# Designing a minibinder for a SigE family sigma factor

A tryptophan lies among leucines and tyrosines on a helical, arginine-bordered surface of the target, a SigE family RNA polymerase sigma factor from Actinomycetota. A 68-residue minibinder faces this site, mainly through its second helix. All structures and binding outcomes here are predicted rather than measured.

Target: MAALPDAAGQPDGPAGVDFETTYRREQLRLVRLAHLITGSNAVAEELVHDAFIAAYRRWDKISDPPGYLYRSVVNRSRSLLRRRAVESRFRAGHLSVVLPPEIDGVWGALSRIPPRRRTALVLRYYEDLSVAQIAKLMNARPGTVRSLIHRAHESLRKELGDD

Starting binder: SAEKEVKFVEKELKPLEKEIEKSKDDSEKQERKREAFRLAKMFLRIFEATGEKRPLKQALKILIEVLQ

Folding the sequences together gives this model.
Amino acid sequence: MAALPDAAGQPDGPAGVDFETTYRREQLRLVRLAHLITGSNAVAEELVHDAFIAAYRRWDKISDPPGYLYRSVVNRSRSLLRRRAVESRFRAGHLSVVLPPEIDGVWGALSRIPPRRRTALVLRYYEDLSVAQIAKLMNARPGTVRSLIHRAHESLRKELGDD
Amino acid sequence: SAEKEVKFVEKELKPLEKEIEKSKDDSEKQERKREAFRLAKMFLRIFEATGEKRPLKQALKILIEVLQ
């Protein structure tokens, strides 16, 4: 895995915020976000690393670095989940779906609910985005987002409800 | 009881939230507190929405670790 660029040498972008400051403020939050969406901390670290490298290369053109990075990480996480779903259908011709790494308790339950439902839930509760903000980010209608969150609750009750 | 655990979590979240809102510290230690706060809040919200106790216990665990 490539090392992160030396942030000390990058000039301020159009928003007047340097790369190093943005990295310090956003990195842990973004890694946790990607971890909650994808179910894997190692995958999350790689996705966020790549997002920061891409942002570094374009720093002088990014007017809203936190928003850009945030969108980049969510999009990369969702693309990974789509690719993973396709791969499990085609792997070895006809074998069973490869499940995410097993994790007990609440973390495991989150990993086992459907990805779109999990993504909407995490954006709502971890990032505290409004339904309207989530809808715009996921290219969905607000009604769809509300439905995803509701079904995420149902999915979690099923995964956690071990009477 | 779950009522006592909820009150404990809420009681510990308020001072942490105020500290985070006022701080401009970019240190790794402070960023870990911010991340822990977000995560504990998420799990508390999940408990409130689902009634499932495991998210509440997870929120409690996170807060205890941060306050140590």

Mutations are always in the binder. Each variant is made from and compared with the best design so far, and its mutations carry forward only if it improves on that design.

## The edges of the site

Problem. In T50A+E52V, binder Thr50 originally packs against target His153 and Arg157, and Glu52 against target Arg157 and Leu160. Is the predicted effect on affinity enhancing, neutral or detrimental?

Solution. Detrimental. The binder shifts, leaving Ala50 against target Leu156 and Leu160, and Val52 against Leu160. Neither holds target Arg157, and losing that anchor, including a backbone hydrogen bond, may be the cost.

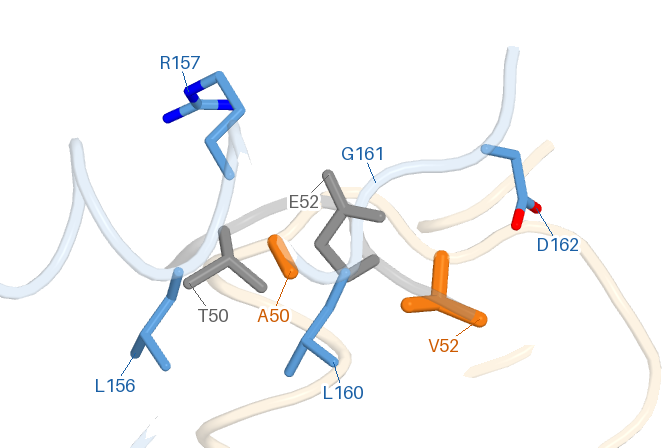
T50A+E52V near target Leu156, Arg157 and Leu160, with the old binder laid onto the new pose, old side chains gray, new ones orange and target residues blue. These views use one predicted model apiece and draw its polar contacts as dashes; the text counts only contacts that most of the models share.

Problem. Binder Asp26 forms salt bridges with target Arg24 and Arg25, while Arg45 rests on target Tyr125. Does D26S+R45T weaken predicted binding?

Solution. Yes, greatly. Thr45 still meets the tyrosine, but Ser26 offers only a hydrogen bond to target Arg25. The missing negative charge plausibly matters, though the mutations are not tested separately.

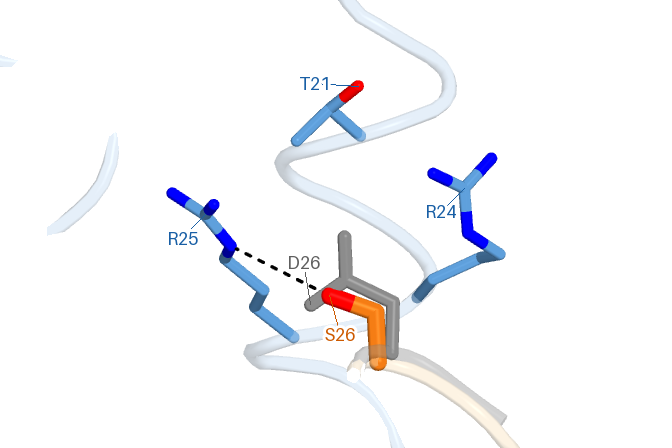
D26S beside target Arg24 and Arg25.

Problem. D26Q+P55E replaces the same aspartate and binder Pro55, which packs against target Val106 and Leu160. Is affinity expected to rise or fall?

Solution. It falls sharply. Gln26 finds no steady partner, Glu55 lies against target Leu156, and the shifted binder loses much of its Leu39 packing. Removing a charge beside arginines and adding one among leucines could both hurt.

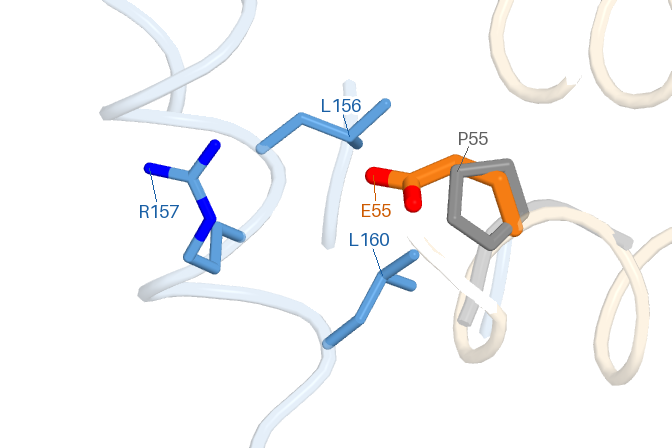
P55E near target Leu156 and Leu160, with the old binder laid onto the new pose.

Problem. R45L+Q58K changes binder Arg45, on target Tyr125, and Gln58, which grazes target Val106 and Trp107. How would you classify the predicted effect?

Solution. Detrimental. Leu45 keeps the tyrosine contact and Lys58 skims the tryptophan, while binder Glu52 leaves target Arg157. These small differences do not clearly explain the decline.

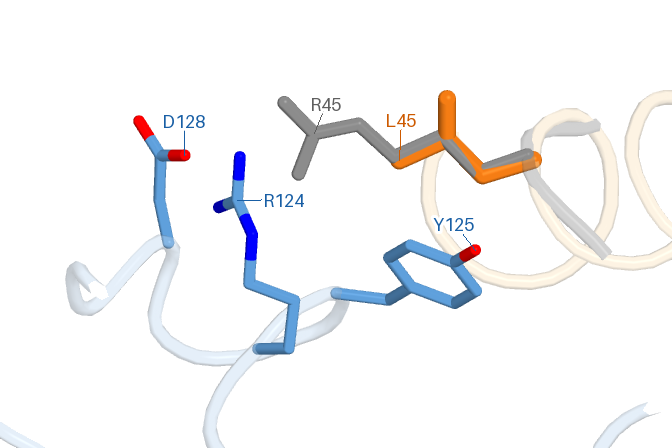
R45L near target Arg124, Tyr125 and Asp128.

## Along the second helix

Problem. Binder Leu39 nestles among target Arg32, Leu36, Trp107 and Tyr126, with Gln58 at the margin. Does L39K+Q58Y weaken modelled binding?

Solution. Yes, severely, and no reliable pose emerges. A likely cause is the cost of burying lysine's charge in a largely nonpolar pocket beside an arginine.

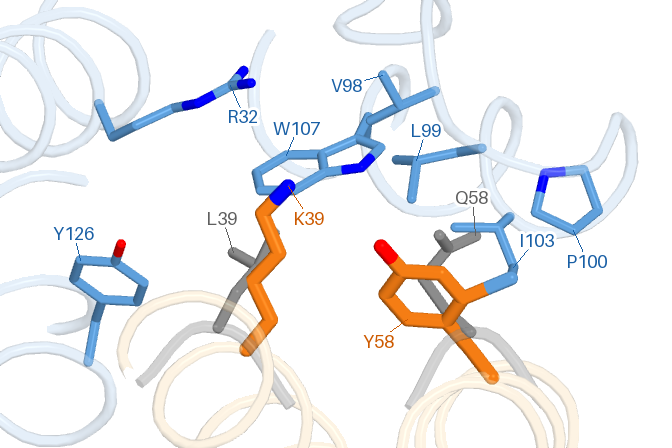
L39K+Q58Y with target Arg32, Trp107 and Tyr126.

Problem. D26Y+A49E replaces the arginine-paired Asp26 and binder Ala49, which touches target His153 and hydrogen-bonds through backbone to Arg157. Does predicted affinity gain or lose?

Solution. It loses heavily, and the binder's placement becomes uncertain. Tyrosine cannot replace the salt bridges, and glutamate may crowd a spot that suits alanine.

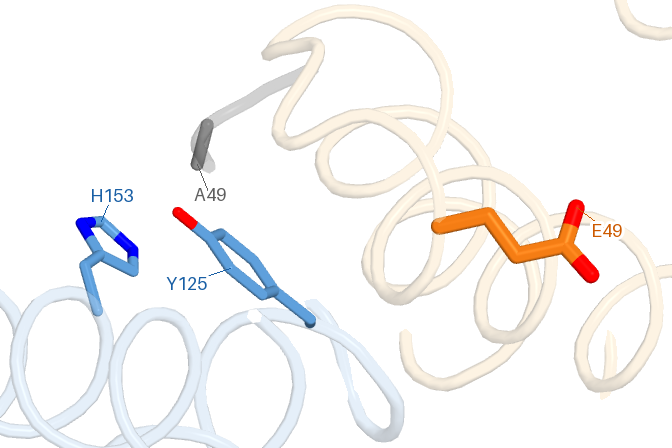
A49E near target Tyr125 and His153, with the variant laid onto the earlier pose.

Problem. D26E+F43S+E52K changes binder Asp26, at the target's arginines; Phe43, on target Val106, Trp107 and Leu110; and Glu52, by target Arg157. Classify the expected effect on affinity.

Solution. Strongly detrimental, with no dependable docking. Serine probably leaves a nonpolar hollow unfilled, and Lys52 would bring positive charge toward the target's arginine.

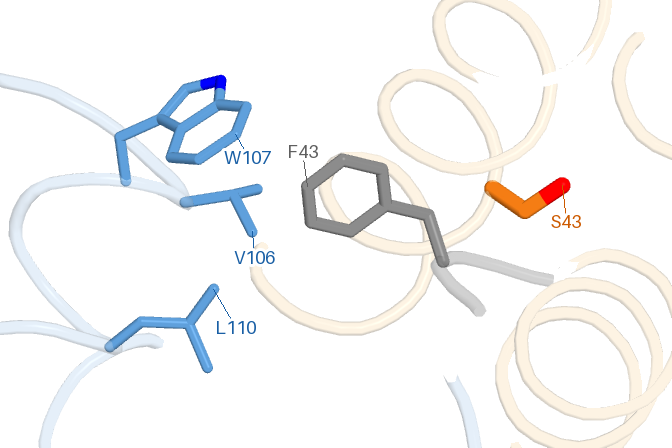
F43S near target Val106, Trp107 and Leu110, with the variant laid onto the earlier pose.

Problem. Binder Glu31 touches target Arg25, Arg38 lies against target Arg29 and Tyr126, and Ile46 sits among target Leu121, Tyr125 and Leu156. Does E31K+R38K+I46L weaken predicted binding?

Solution. Yes, by a wide margin. Leu46 keeps the same partners and Lys38 pairs with target Glu127, but binder Asp26 and Glu35 lose their salt bridges to target Arg25 and Arg32. Although Lys31 hydrogen-bonds to the target's Arg24 backbone, its charge may unsettle this positive region.

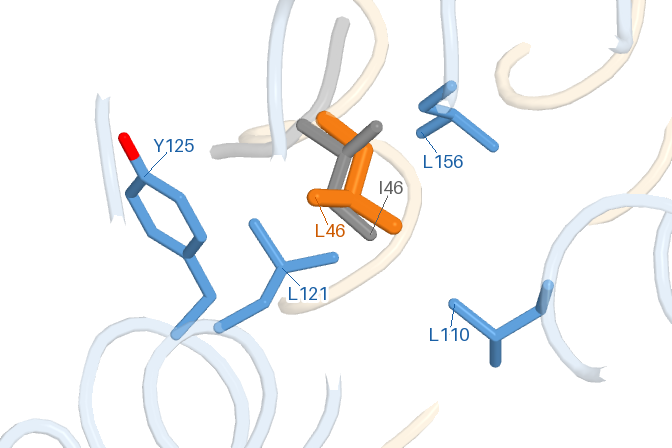
I46L among target Leu121, Tyr125 and Leu156.

Problem. E31K+R38K makes those same changes facing target Arg25 and Arg29 but retains binder Ile46. Is affinity predicted to rise or fall?

Solution. It falls steeply, without a credible pose. The loss therefore does not require I46L. Charge reversal at position 31 is the likelier culprit, since R38K preserves charge.

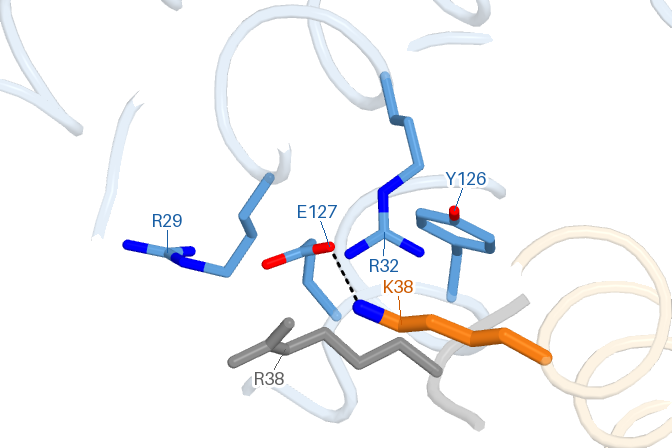
R38K near target Arg29, Tyr126 and Glu127.

Problem. L39A+Q58H alters binder Leu39, in the pocket by target Leu36 and Trp107, and the lightly engaged Gln58. Is the modelled effect enhancing, neutral or detrimental?

Solution. Very detrimental. His58 packs against and hydrogen-bonds to target Trp107, but Ala39 only brushes target Tyr126. The new edge contact apparently cannot compensate for an emptied pocket.

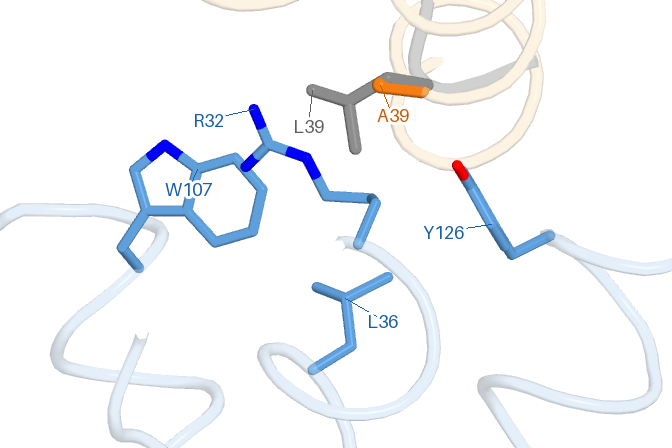
L39A with target Arg32, Leu36, Trp107 and Tyr126.

Problem. Binder Met42 spans target Leu36, Tyr125 and Tyr126, and Arg45 shares Tyr125. Is M42S+R45L expected to weaken binding?

Solution. Yes, drastically, leaving no trustworthy pose. R45L appeared earlier in a milder loss, which suggests that serine is too short and polar to cover the tyrosines.

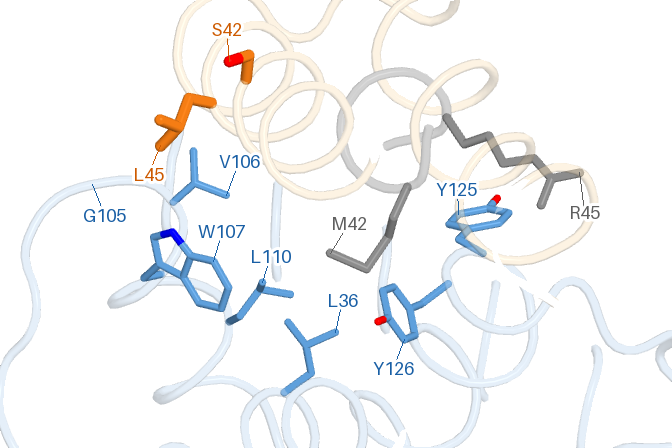
M42S+R45L near target Leu36, Tyr125 and Tyr126, with the variant laid onto the earlier pose.

Problem. L39K+F43H+P55E replaces binder Leu39 and Phe43, both on target Trp107, and Pro55, on target Val106 and Leu160. Which way does predicted affinity move?

Solution. Far downward, with no settled placement. Each mutation puts a polar or charged group against nonpolar surface, so all may contribute.

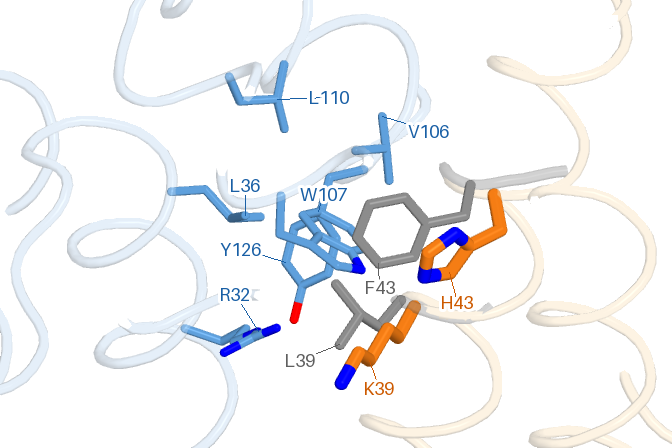
L39K+F43H near target Leu36, Trp107 and Leu110.

Problem. R32F+I46L changes binder Arg32, which grazes target Leu28, and Ile46, among target Leu121, Tyr125 and Leu156. Classify the predicted effect.

Solution. Strongly detrimental. Phe32 packs against target Leu28 and Leu46 retains the isoleucine's partners, so the contacts leave this loss unexplained.

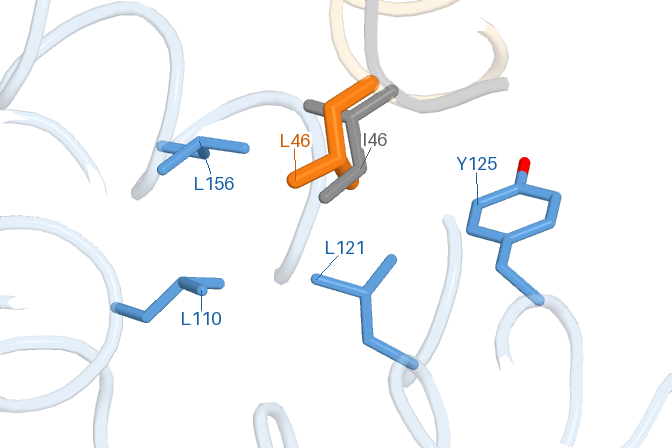
I46L with target Leu110, Leu121, Tyr125 and Leu156.

Problem. Binder Arg38 lies by target Arg29 and Tyr126, while Ala49 and Thr50 meet target His153 and Arg157. Does R38D+A49D+T50S weaken computed binding?

Solution. Yes, greatly, and no convincing pose remains. Aspartate might suit target Arg29, but it would also approach Glu127. As before, an acid at position 49 may fit poorly.

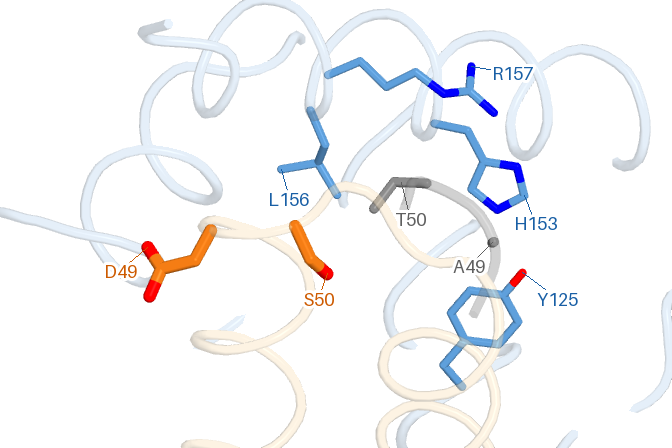
A49D+T50S near target His153 and Arg157, with the variant laid onto the earlier pose.

## The polar rim and neighboring pockets

Problem. Binder Glu35 forms a salt bridge with target Arg32, and Arg38 sits on target Tyr126, close to the like-charged Arg29. Does E35Y+R38K gain or lose predicted affinity?

Solution. It gains, and both mutations carry forward. Tyr35 packs against target Arg32 and Tyr126. Lys38 keeps Tyr126, pairs with target Glu127 and no longer crowds Arg29. Aromatic packing and better charge placement seem to outweigh the lost salt bridge and some lost packing nearby. R38K also appeared in losing variants, so it cannot take sole credit.

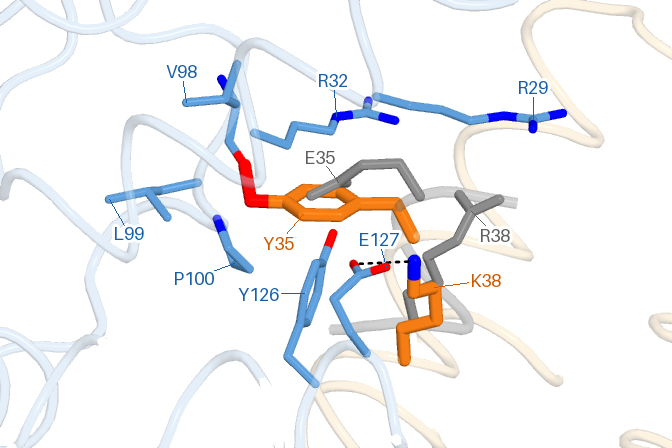
E35Y+R38K with target Arg29, Arg32, Tyr126 and Glu127.

Problem. In the best design so far, binder Glu31 pairs with target Arg29, and Leu39 touches target Leu36, Pro100, Trp107 and Tyr126. Classify the predicted effect of E31Q+L39I.

Solution. Neutral, so neither mutation is kept. The pose shifts, with Gln31 meeting target Leu28 and Arg32 and Ile39 making only light contact. New packing by binder Tyr35, Met42 and Phe43 may offset what is lost.

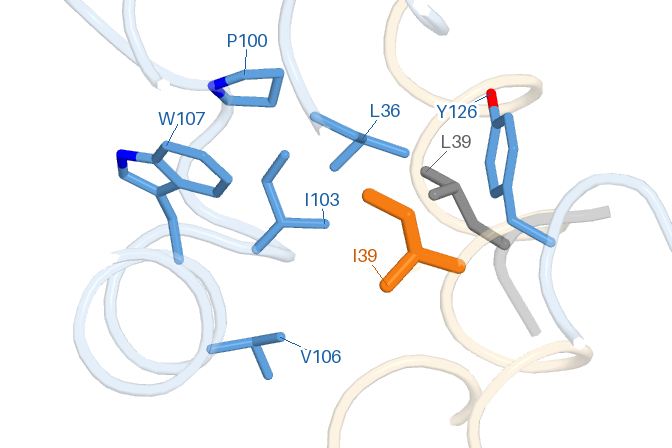
L39I near target Leu36, Val106, Trp107 and Tyr126.

Problem. Binder Asp26 now pairs with target Arg25, and Leu39 occupies the pocket by target Trp107 and Tyr126. Does D26A+L39W weaken predicted binding?

Solution. Yes, substantially. Ala26 has no lasting contact, and Trp39 meets target Leu36, Ile103 and Leu110 instead of the aromatic pair. Binder Ile46 also leaves target Leu121. The lost charge, the added bulk or both could be responsible.

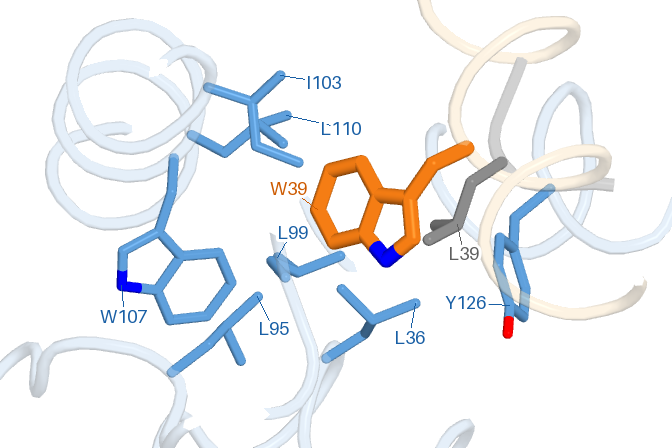
L39W among target Leu36, Ile103, Trp107 and Leu110.

Problem. E31Q+Y35R+R54K changes binder Glu31, paired with target Arg29; Tyr35, on target Arg32 and Tyr126; and Arg54, which holds the target's Glu159 and Leu160 backbone and pairs with Asp163. Is affinity expected to rise or fall?

Solution. It falls sharply, and the pose shifts. Gln31 makes only glancing contacts, and Lys54 finds other backbone partners but no salt bridge. Arg35 loses target Tyr126 and lies against target Arg32, probably a poor exchange of an aromatic ring for a like charge.

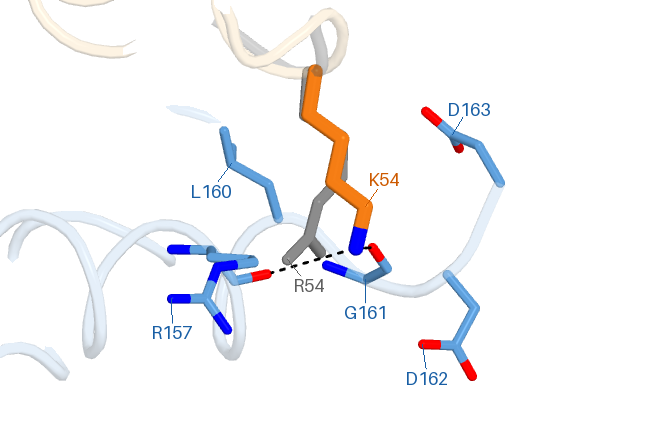
R54K near target Arg157, Leu160 and Asp163, with the old binder laid onto the new pose.

Problem. Binder Arg32 grazes the target's own Arg32, Ile46 touches target Leu121 and Leu156, and Pro55 touches target Leu160. Is R32D+I46L+P55L predicted to be enhancing, neutral or detrimental?

Solution. Enhancing, and all three are kept. Asp32 forms a salt bridge with target Arg32, Leu46 adds target Tyr125, and Leu55 reaches target Val106 and Leu156 as well as Leu160. Binder Lys41 also pairs with target Asp128. Matched charge and fuller packing probably help, though no mutation is isolated and I46L also featured in losses.

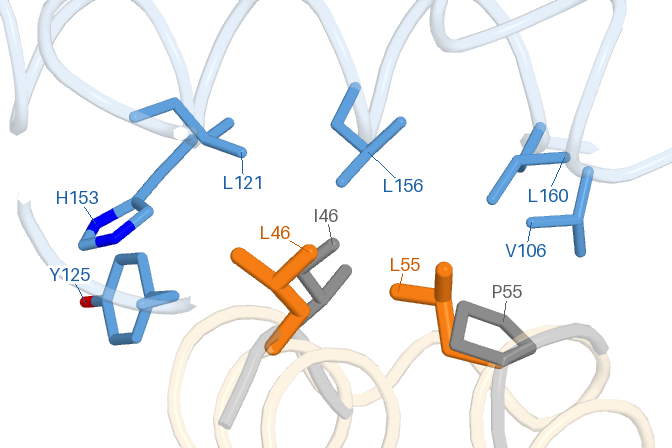
I46L+P55L among target Val106, Leu121, Tyr125, Leu156 and Leu160.

## The whole interface

The overall best design carries R32D+E35Y+R38K+I46L+P55L. Its interface is confidently modelled, and it is predicted to bind far better than the starting binder.

Final binder: SAEKEVKFVEKELKPLEKEIEKSKDDSEKQEDKRYAFKLAKMFLRLFEATGEKRLLKQALKILIEVLQ

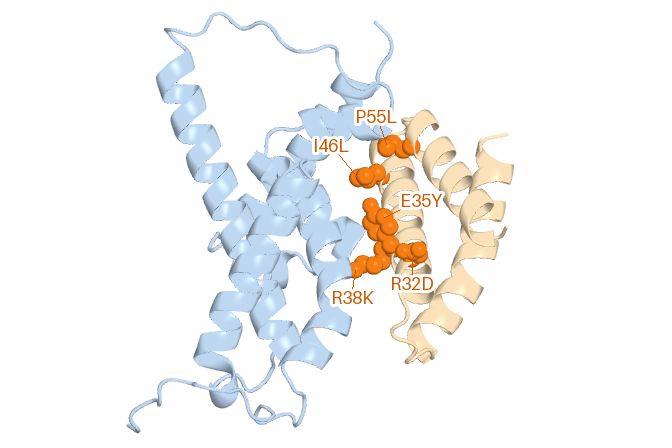
The final complex, with the target pale blue, the binder pale orange and side chains that differ from the start shown as orange spheres.

The predictions favor a nonpolar core of binder Leu39, Met42, Phe43, Leu46 and Leu55, covering target Leu36, Val106, Trp107, Leu121, Tyr125, Tyr126, Leu156 and Leu160. Binder Tyr35 extends it over target Arg32 and Tyr126. At one end, compact Ala49 and Thr50 fit against target His153 and Arg157, while Glu52 and Arg54 flank target Leu160.

Around this core, they favor matched charges: binder acids at 26, 31 and 32 for target Arg25, Arg29 and Arg32, and bases at 38, 41 and 45 for target Glu127 and Asp128. Glutamine at 31 and isoleucine at 39 are tolerated together.

Because mutations come in groups, the cautions are inferences. The predictions argue against polar or very small residues in the core, tryptophan at 39, acids at 49 or 55, positive charge at 31 or 35, and giving up Asp26.